# Nanobody design against a carrier domain-containing protein

The target was a carrier domain-containing protein from Betaproteobacteria.

Target sequence: MDAGAKQKLREFLKESLGKLGDHKDFSDSDSIFISGRLDSFSMMNLIMYLEESCGVDFSDFDFDVDLVDSVNDIEALVDSRR

Starting nanobody, numbered sequentially along its chain: QVQLVESGGGLVQAGDSLRLSCAASGRSISNIDIGWFRQALGKEREFVAVISSDGSETYYTDSVKGRFTISRDNAKNTVYLQMNSLKPEDTAVYYCARLMIPFSEDSLNPQFYRYWGQGTQVTVSS

Predicted starting complex, target first:
Amino acid sequence: MDAGAKQKLREFLKESLGKLGDHKDFSDSDSIFISGRLDSFSMMNLIMYLEESCGVDFSDFDFDVDLVDSVNDIEALVDSRR
Amino acid sequence: QVQLVESGGGLVQAGDSLRLSCAASGRSISNIDIGWFRQALGKEREFVAVISSDGSETYYTDSVKGRFTISRDNAKNTVYLQMNSLKPEDTAVYYCARLMIPFSEDSLNPQFYRYWGQGTQVTVSS
């Protein structure tokens, strides 16, 4: 995942948090779902974002929340599914 | 992409049984959670049942509990909906779809599903 795509991912997550009233900063290693900062609607939107913007195919993939729980987790997932 | 296809619908009498199948072509469904929904004429699509990828967890809408059983045979790459004691109120197009989020109480909500099949009609006459 290149630096530009990673920055767009951070902005997407910041926007998702903001829609839920969460304006606290986060690092690339911070938990965003298990911590309760984002919800199931946000997770579905993230999945659709990754399919549309990163070209990832999730049609036969078993989602686990810990696979997308931080920017670093999402980057690793995207890189493994390209 | 996984393509889901429903089959097994038909016209039956009240009290009869039917078994619906949800099958995939090209890819295994053994790693995905599958739900059944139905849509009666003039109504919104409503949740019927969902089964986890390993078959260990199931949920049913209240109106079908005790009458419908969701199951899976991963060796045959198929999920089933066994519908017993059918009522006219069960008349609908039945759809299967993949749950896109972890198995939870939100599994009842159609917005968390993708890869919807084309549907199979079930008609229960009185």

Nothing was measured in an assay; all structures and effects on binding were computed predictions.

## CDR3 at target Met43 and the 58–64 loop

The first variant, p.Pro102Ile, was predicted to be deleterious. In the starting design, Pro102 of CDR3 rested on target Met43; with isoleucine, the complex could not be modelled reliably. Both residues are nonpolar, so proline's compact ring or its restraint of the backbone may have mattered.

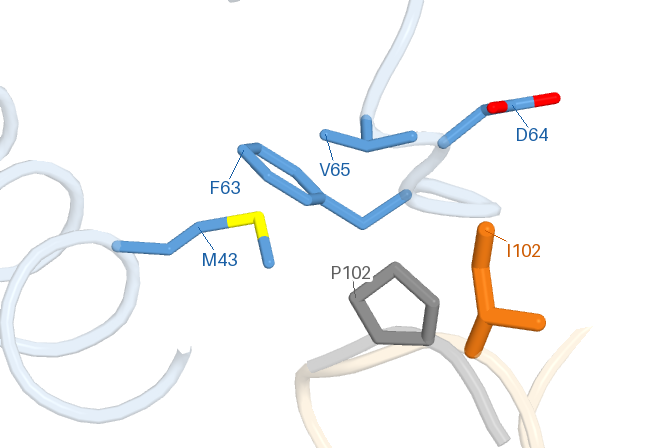
The change p.Pro102Ile near target Met43 and Val65, with the old side chain gray, the new one orange and target residues blue. Here and below, any dashes link polar atoms that lie close in one sampled model; the description keeps to bonds found in a majority of the models.

With p.Arg98His, predicted affinity was about the same, and the starting design remained the current lead. Arg98 in CDR3 hydrogen-bonded to the backbone of target Phe58, Ser59 and Phe61. Histidine kept the Phe61 bond and lay against Ser59, which apparently sufficed.

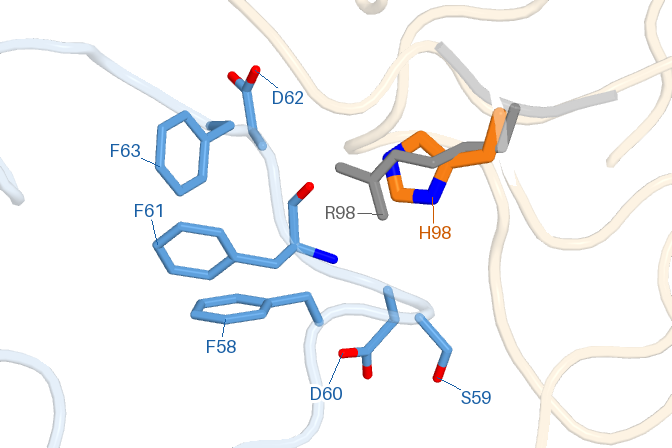
The change p.Arg98His beside target Phe58, Ser59 and Phe61.

## Around target Asp62, Ser40 and Phe41

The variant p.Asp33Arg + p.Ser107Ala brought a large predicted gain and became the current lead. Asp33 in CDR1 had put a negative charge close to target Asp62. Arginine instead packed against Asp62, formed a salt bridge and a backbone hydrogen bond with it, and bonded to the backbone of target Phe63. Binder Ile32 and Arg98 also engaged Asp62, while Tyr115 lost target Glu51 and Ser59. Position 107 made no stable contact in either form, so charge reversal was the likelier cause, although it was not tested alone.

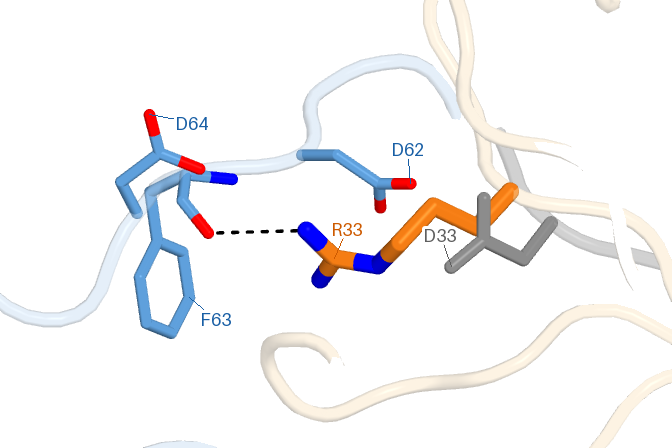
The change p.Asp33Arg beside target Asp62, Phe63 and Asp64.

Next, p.Arg33Glu + p.Asp106Gln gave a large predicted loss. No dependable binding pose emerged. Glutamate could not keep the salt bridge to target Asp62 and probably restored the repulsion, though replacing Asp106, which bonded to target Ser40, may have contributed.

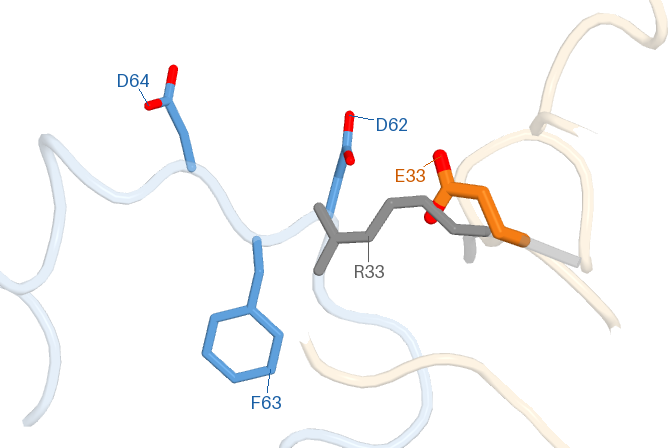
The change p.Arg33Glu, shown with target Asp62 and Phe63.

On its own, p.Asp106His lowered predicted affinity. The histidine in CDR3 still lay against target Ser40 but lacked aspartate's hydrogen bond, while binder Tyr115 regained target Ser59. Trading that bond for a bulkier ring may have been a poor exchange.

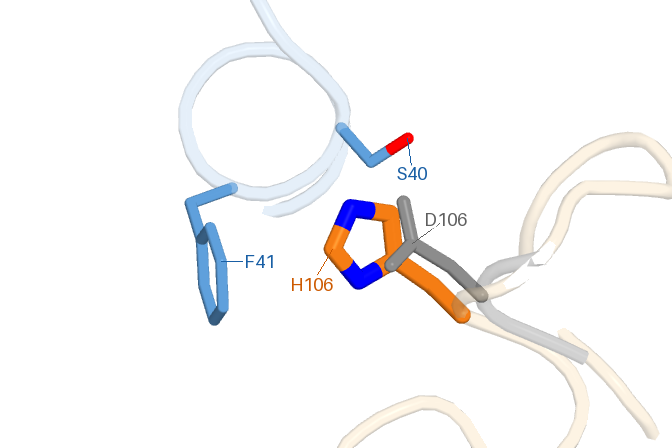
The change p.Asp106His next to target Ser40 and Phe41.

The variant p.Gln111Trp was predicted to bind more tightly and became the current lead. Gln111 in CDR3 had only grazed target Phe41 and Met44, whereas tryptophan packed against Phe41. Its broad aromatic ring probably covered this nonpolar helix surface better than a polar amide could.

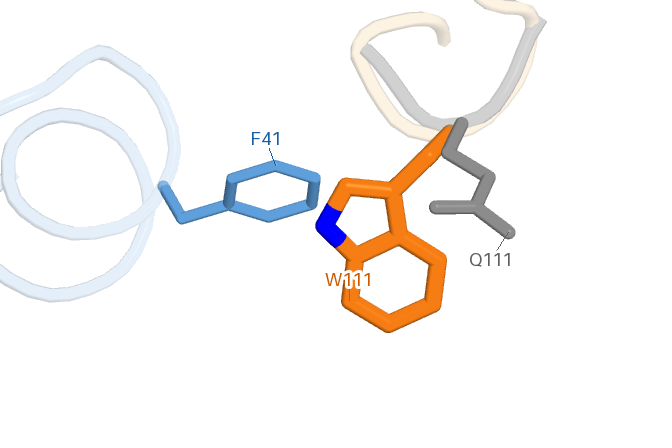
The change p.Gln111Trp next to target Phe41.

For p.Arg33Lys + p.Arg114Ile, the prediction was neutral, and neither change was kept. Lysine preserved the salt bridge to target Asp62 without arginine's other contacts. Binder Ser53 gained a hydrogen bond to Asp62, and Arg98 lost its bridge there. Ile114 in CDR3 only brushed target Met44, where arginine had packed. Positive charge thus seemed the main requirement at position 33.

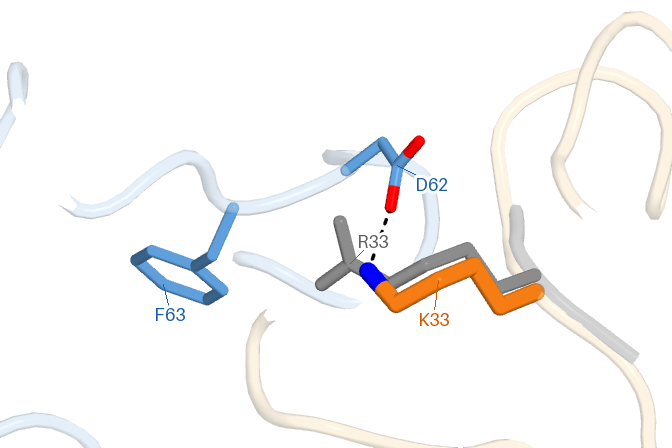
The change p.Arg33Lys beside target Asp62 and Phe63.

A large predicted loss followed p.Phe112Trp. Phe112 in CDR3 had nestled against target Ser40, Phe41 and Met44, and the variant could not be placed with confidence. The larger ring may have been too big for this site.

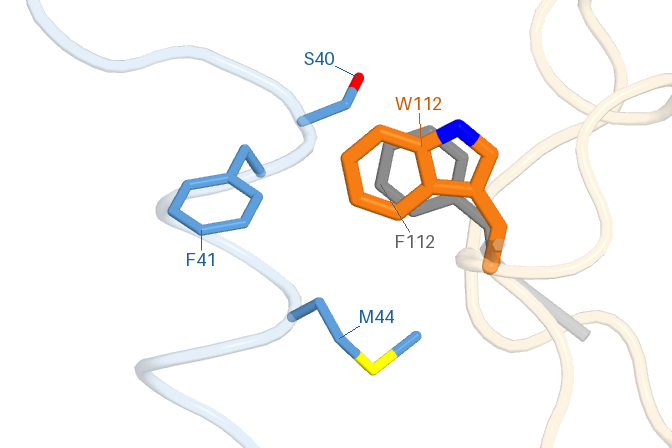
The change p.Phe112Trp among target Ser40, Phe41 and Met44.

## CDR1 near target Asp60 and CDR3 along the helix

The change p.Arg27Ala was expected to hurt. In the current lead, Arg27 of CDR1 made only glancing contact with target Asp57, Ser59 and Asp60, and alanine just reached Asp60. Such light contacts explained little, although longer-range attraction to the aspartates may have been lost.

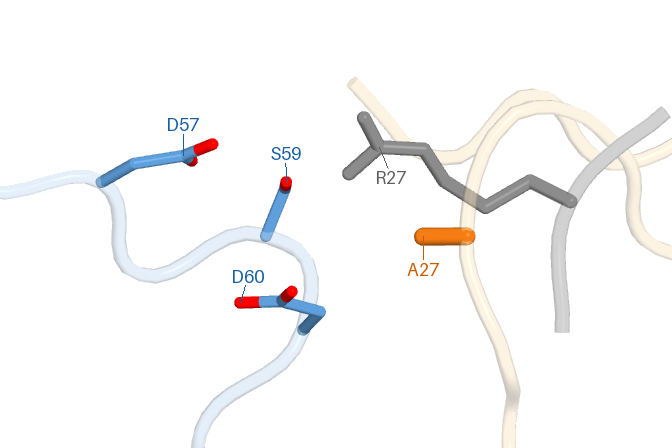
The change p.Arg27Ala near target Asp57, Ser59 and Asp60.

With p.Ile32Val + p.Phe112Tyr, the nanobody was predicted to bind more weakly. Val32 in CDR1 kept target Asp60 and added Phe61. Tyr112 retained phenylalanine's packing and added a hydrogen bond to the backbone of target Phe41. Binder Met100 and Tyr115 gained target Ile47 and Ser59, respectively, while Pro102 lost target Val65. These mostly added contacts did not account for the result, and neither change could be blamed alone.

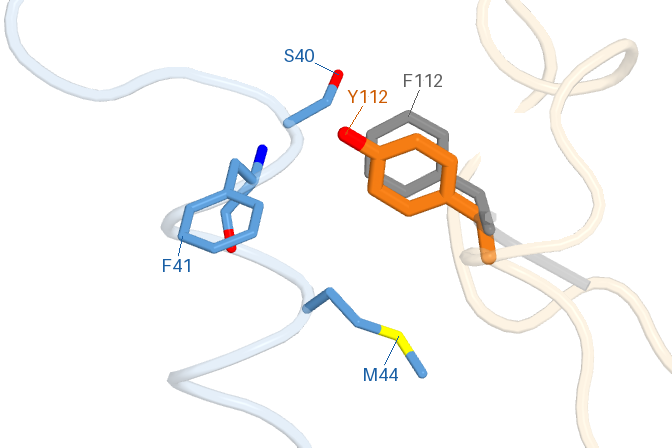
The change p.Phe112Tyr among target Ser40, Phe41 and Met44.

The variant p.Ser28Thr + p.Ile32Leu + p.Phe103Ile + p.Asp106Ser was predicted to be beneficial and became the current lead. Leu32 reached target Phe61 as well as Asp60, and binder Ile101 gained packing against target Ser40 and Met44. Ser106 gave up the hydrogen bond to target Ser40 and scarcely met it, so that bond was dispensable here. Positions 28 and 103 had no lasting contact before or after. Better nonpolar packing was a plausible cause, but no single change could be credited.

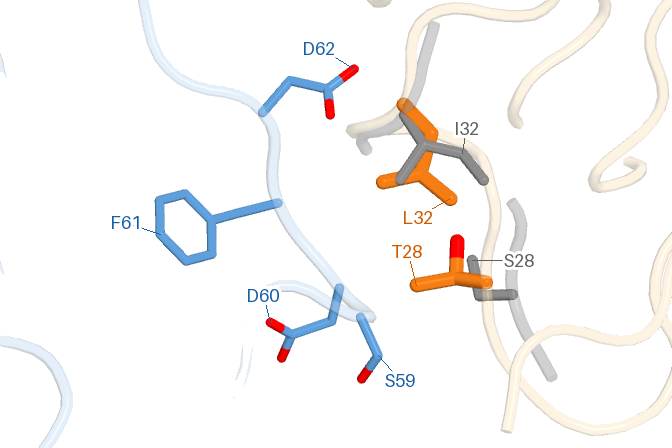
The changes p.Ser28Thr + p.Ile32Leu, shown with target Ser59, Asp60 and Phe61.

For p.Ile101Gly + p.Pro102Val, predicted affinity was far lower. Ile101 had covered target Ser40, Met43 and Met44, while Pro102 lay against target Met43, Phe63, Asp64 and Val65. The variant had no trustworthy pose. Removing one side chain and the neighbouring proline ring probably cost both packing and loop rigidity.

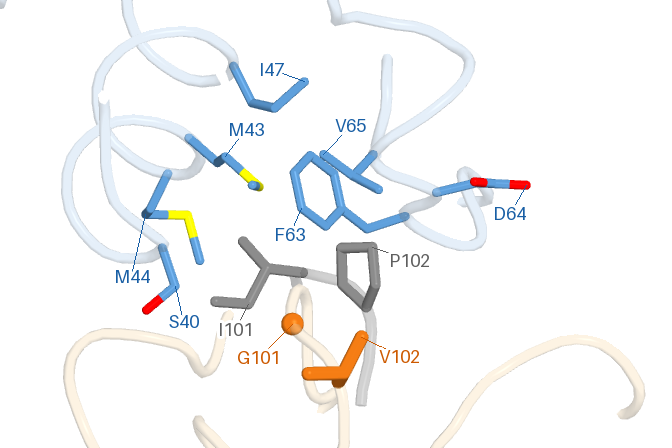
The changes p.Ile101Gly + p.Pro102Val near target Met43, Met44, Phe63 and Val65.

The combination p.Leu32His + p.Arg33Ile + p.Ile101Leu + p.Trp111Glu was predicted to be strongly deleterious. Its placement on the target was uncertain. It removed a charge partner of target Asp62, reshaped Ile101, and put polar residues where Leu32 and Trp111 had met target Phe61 and Phe41. Any of these could have contributed.

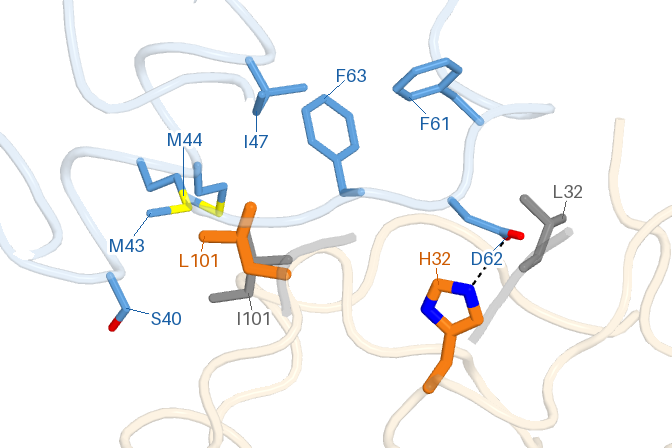
The changes p.Leu32His + p.Ile101Leu, shown with target Met43, Met44 and Phe61.

## The two ends of CDR3

The variant p.Arg98Lys + p.Trp111Phe + p.Phe112Tyr + p.Arg114Lys left predicted affinity essentially unchanged and was not carried forward. Lys98 kept the salt bridge to target Asp62 and the bond to the Phe61 backbone, but not the bond to Phe58. Both new rings stayed on the target helix, with Phe111 adding Met48 and Tyr112 bonding to the Phe41 backbone. Lys114 held target Met44 and bridged to Glu51. Elsewhere, gains such as binder Met100 on target Phe58 came with losses such as binder Asn31's backbone bond to target Asp62. Preserving charge and aromatic character apparently let these shifts balance.

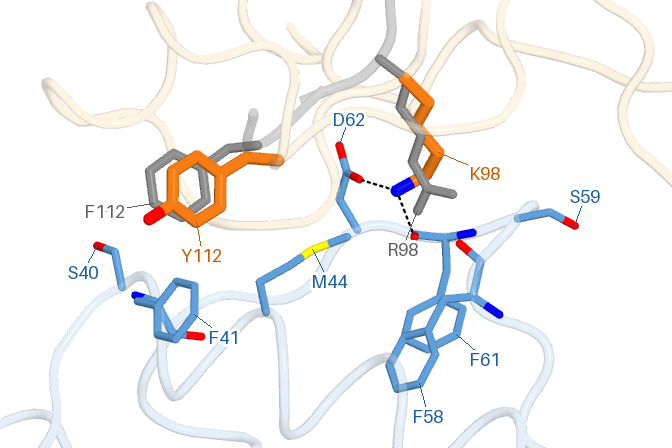
The changes p.Arg98Lys + p.Phe112Tyr, shown with target Phe41, Met44, Phe61 and Asp62.

The pair p.Arg33Tyr + p.Arg98Trp produced a large predicted loss. Both arginines had formed salt bridges with target Asp62 and bonded to the nearby backbone, and no credible complex was modelled without them. Bulky neutral rings presumably suited this acidic loop poorly.

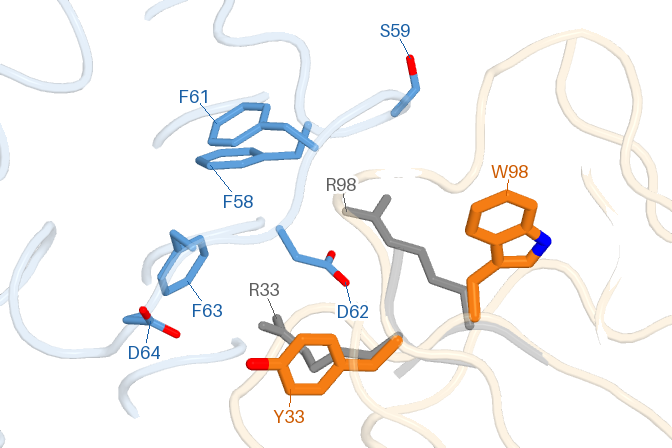
The variant p.Arg33Tyr + p.Arg98Trp laid onto the earlier design's pose, near target Phe58, Phe61 and Asp62.

With p.Ile101Val + p.Phe112Trp, binding was predicted to be much weaker. Both original residues had packed against target Ser40 and Met44, and the new pose was unresolved. Tryptophan at 112 had already caused a similar loss alone, so the effect of the shorter valine remained unknown.

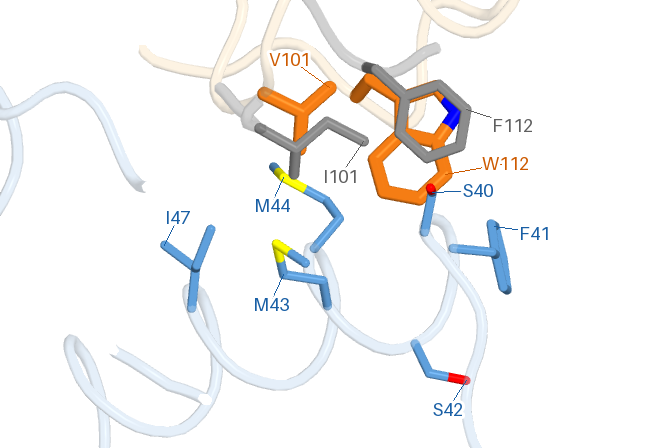
The changes p.Ile101Val + p.Phe112Trp beside target Ser40, Phe41, Met43 and Met44.

The variant p.Arg98Leu + p.Leu99Ile was expected to hurt greatly. Leu98 lay against target Ser59 but lacked arginine's bonds to the target backbone and its bridge to Asp62. Ile99 lost leucine's faint contact with Asp62. The nanobody shifted: Asn31 lost its bond to target Asp62, Leu32 left target Phe61, and Arg27 exchanged target Ser59 for a salt bridge with Asp60. Losing the polar anchor at 98 was the likelier cause, though it was not isolated.

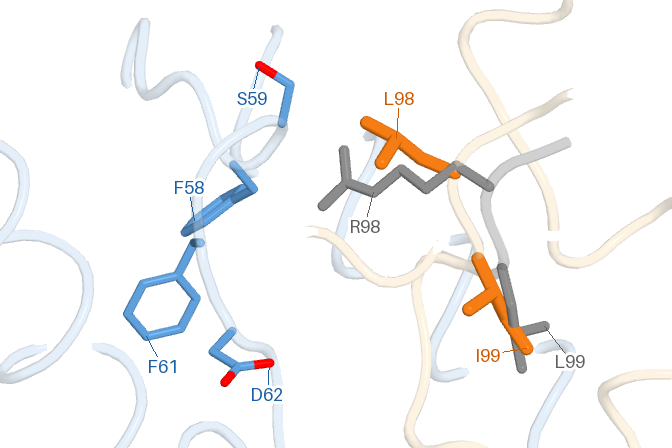
The changes p.Arg98Leu + p.Leu99Ile near target Phe58, Ser59, Phe61 and Asp62.

## The whole interface

The best design was p.Ser28Thr + p.Ile32Leu + p.Asp33Arg + p.Phe103Ile + p.Asp106Ser + p.Ser107Ala + p.Gln111Trp. It showed a large predicted gain over the start, with a confidently modelled interface.

Final sequence: QVQLVESGGGLVQAGDSLRLSCAASGRTISNLRIGWFRQALGKEREFVAVISSDGSETYYTDSVKGRFTISRDNAKNTVYLQMNSLKPEDTAVYYCARLMIPISESALNPWFYRYWGQGTQVTVSS

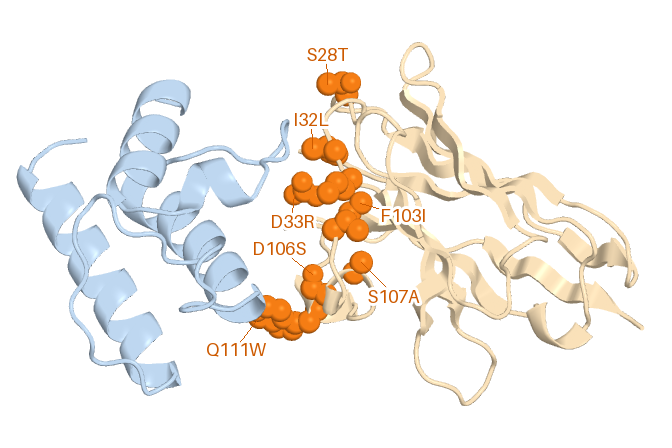
The final complex, with the target pale blue, the binder pale orange and side chains that differ from the start as orange spheres.

At the target's acidic loop, the predictions favored positive, hydrogen-bonding side chains at binder positions 33 and 98, facing Asp62 and its neighbouring backbone. Arginine served at both, lysine was tolerated at each alongside other changes, and histidine was tolerated at 98 in the starting design. They also favored keeping Arg27, while Leu32 supplied packing against target Asp60 and Phe61.

Along the target helix bearing Phe41, Met43 and Met44, they favored well-fitted nonpolar binder residues: Ile101, Pro102, an aromatic ring at 111 and phenylalanine at 112, where tyrosine gave mixed results in combinations. Binder Met100 and Arg114 added packing on Met44.

Single changes argued against alanine at 27, isoleucine at 102, histidine at 106 and especially tryptophan at 112. Combined changes argued, less directly, against acidic or uncharged residues at 33, hydrophobic residues at 98, glycine at 101 and an acid at 111.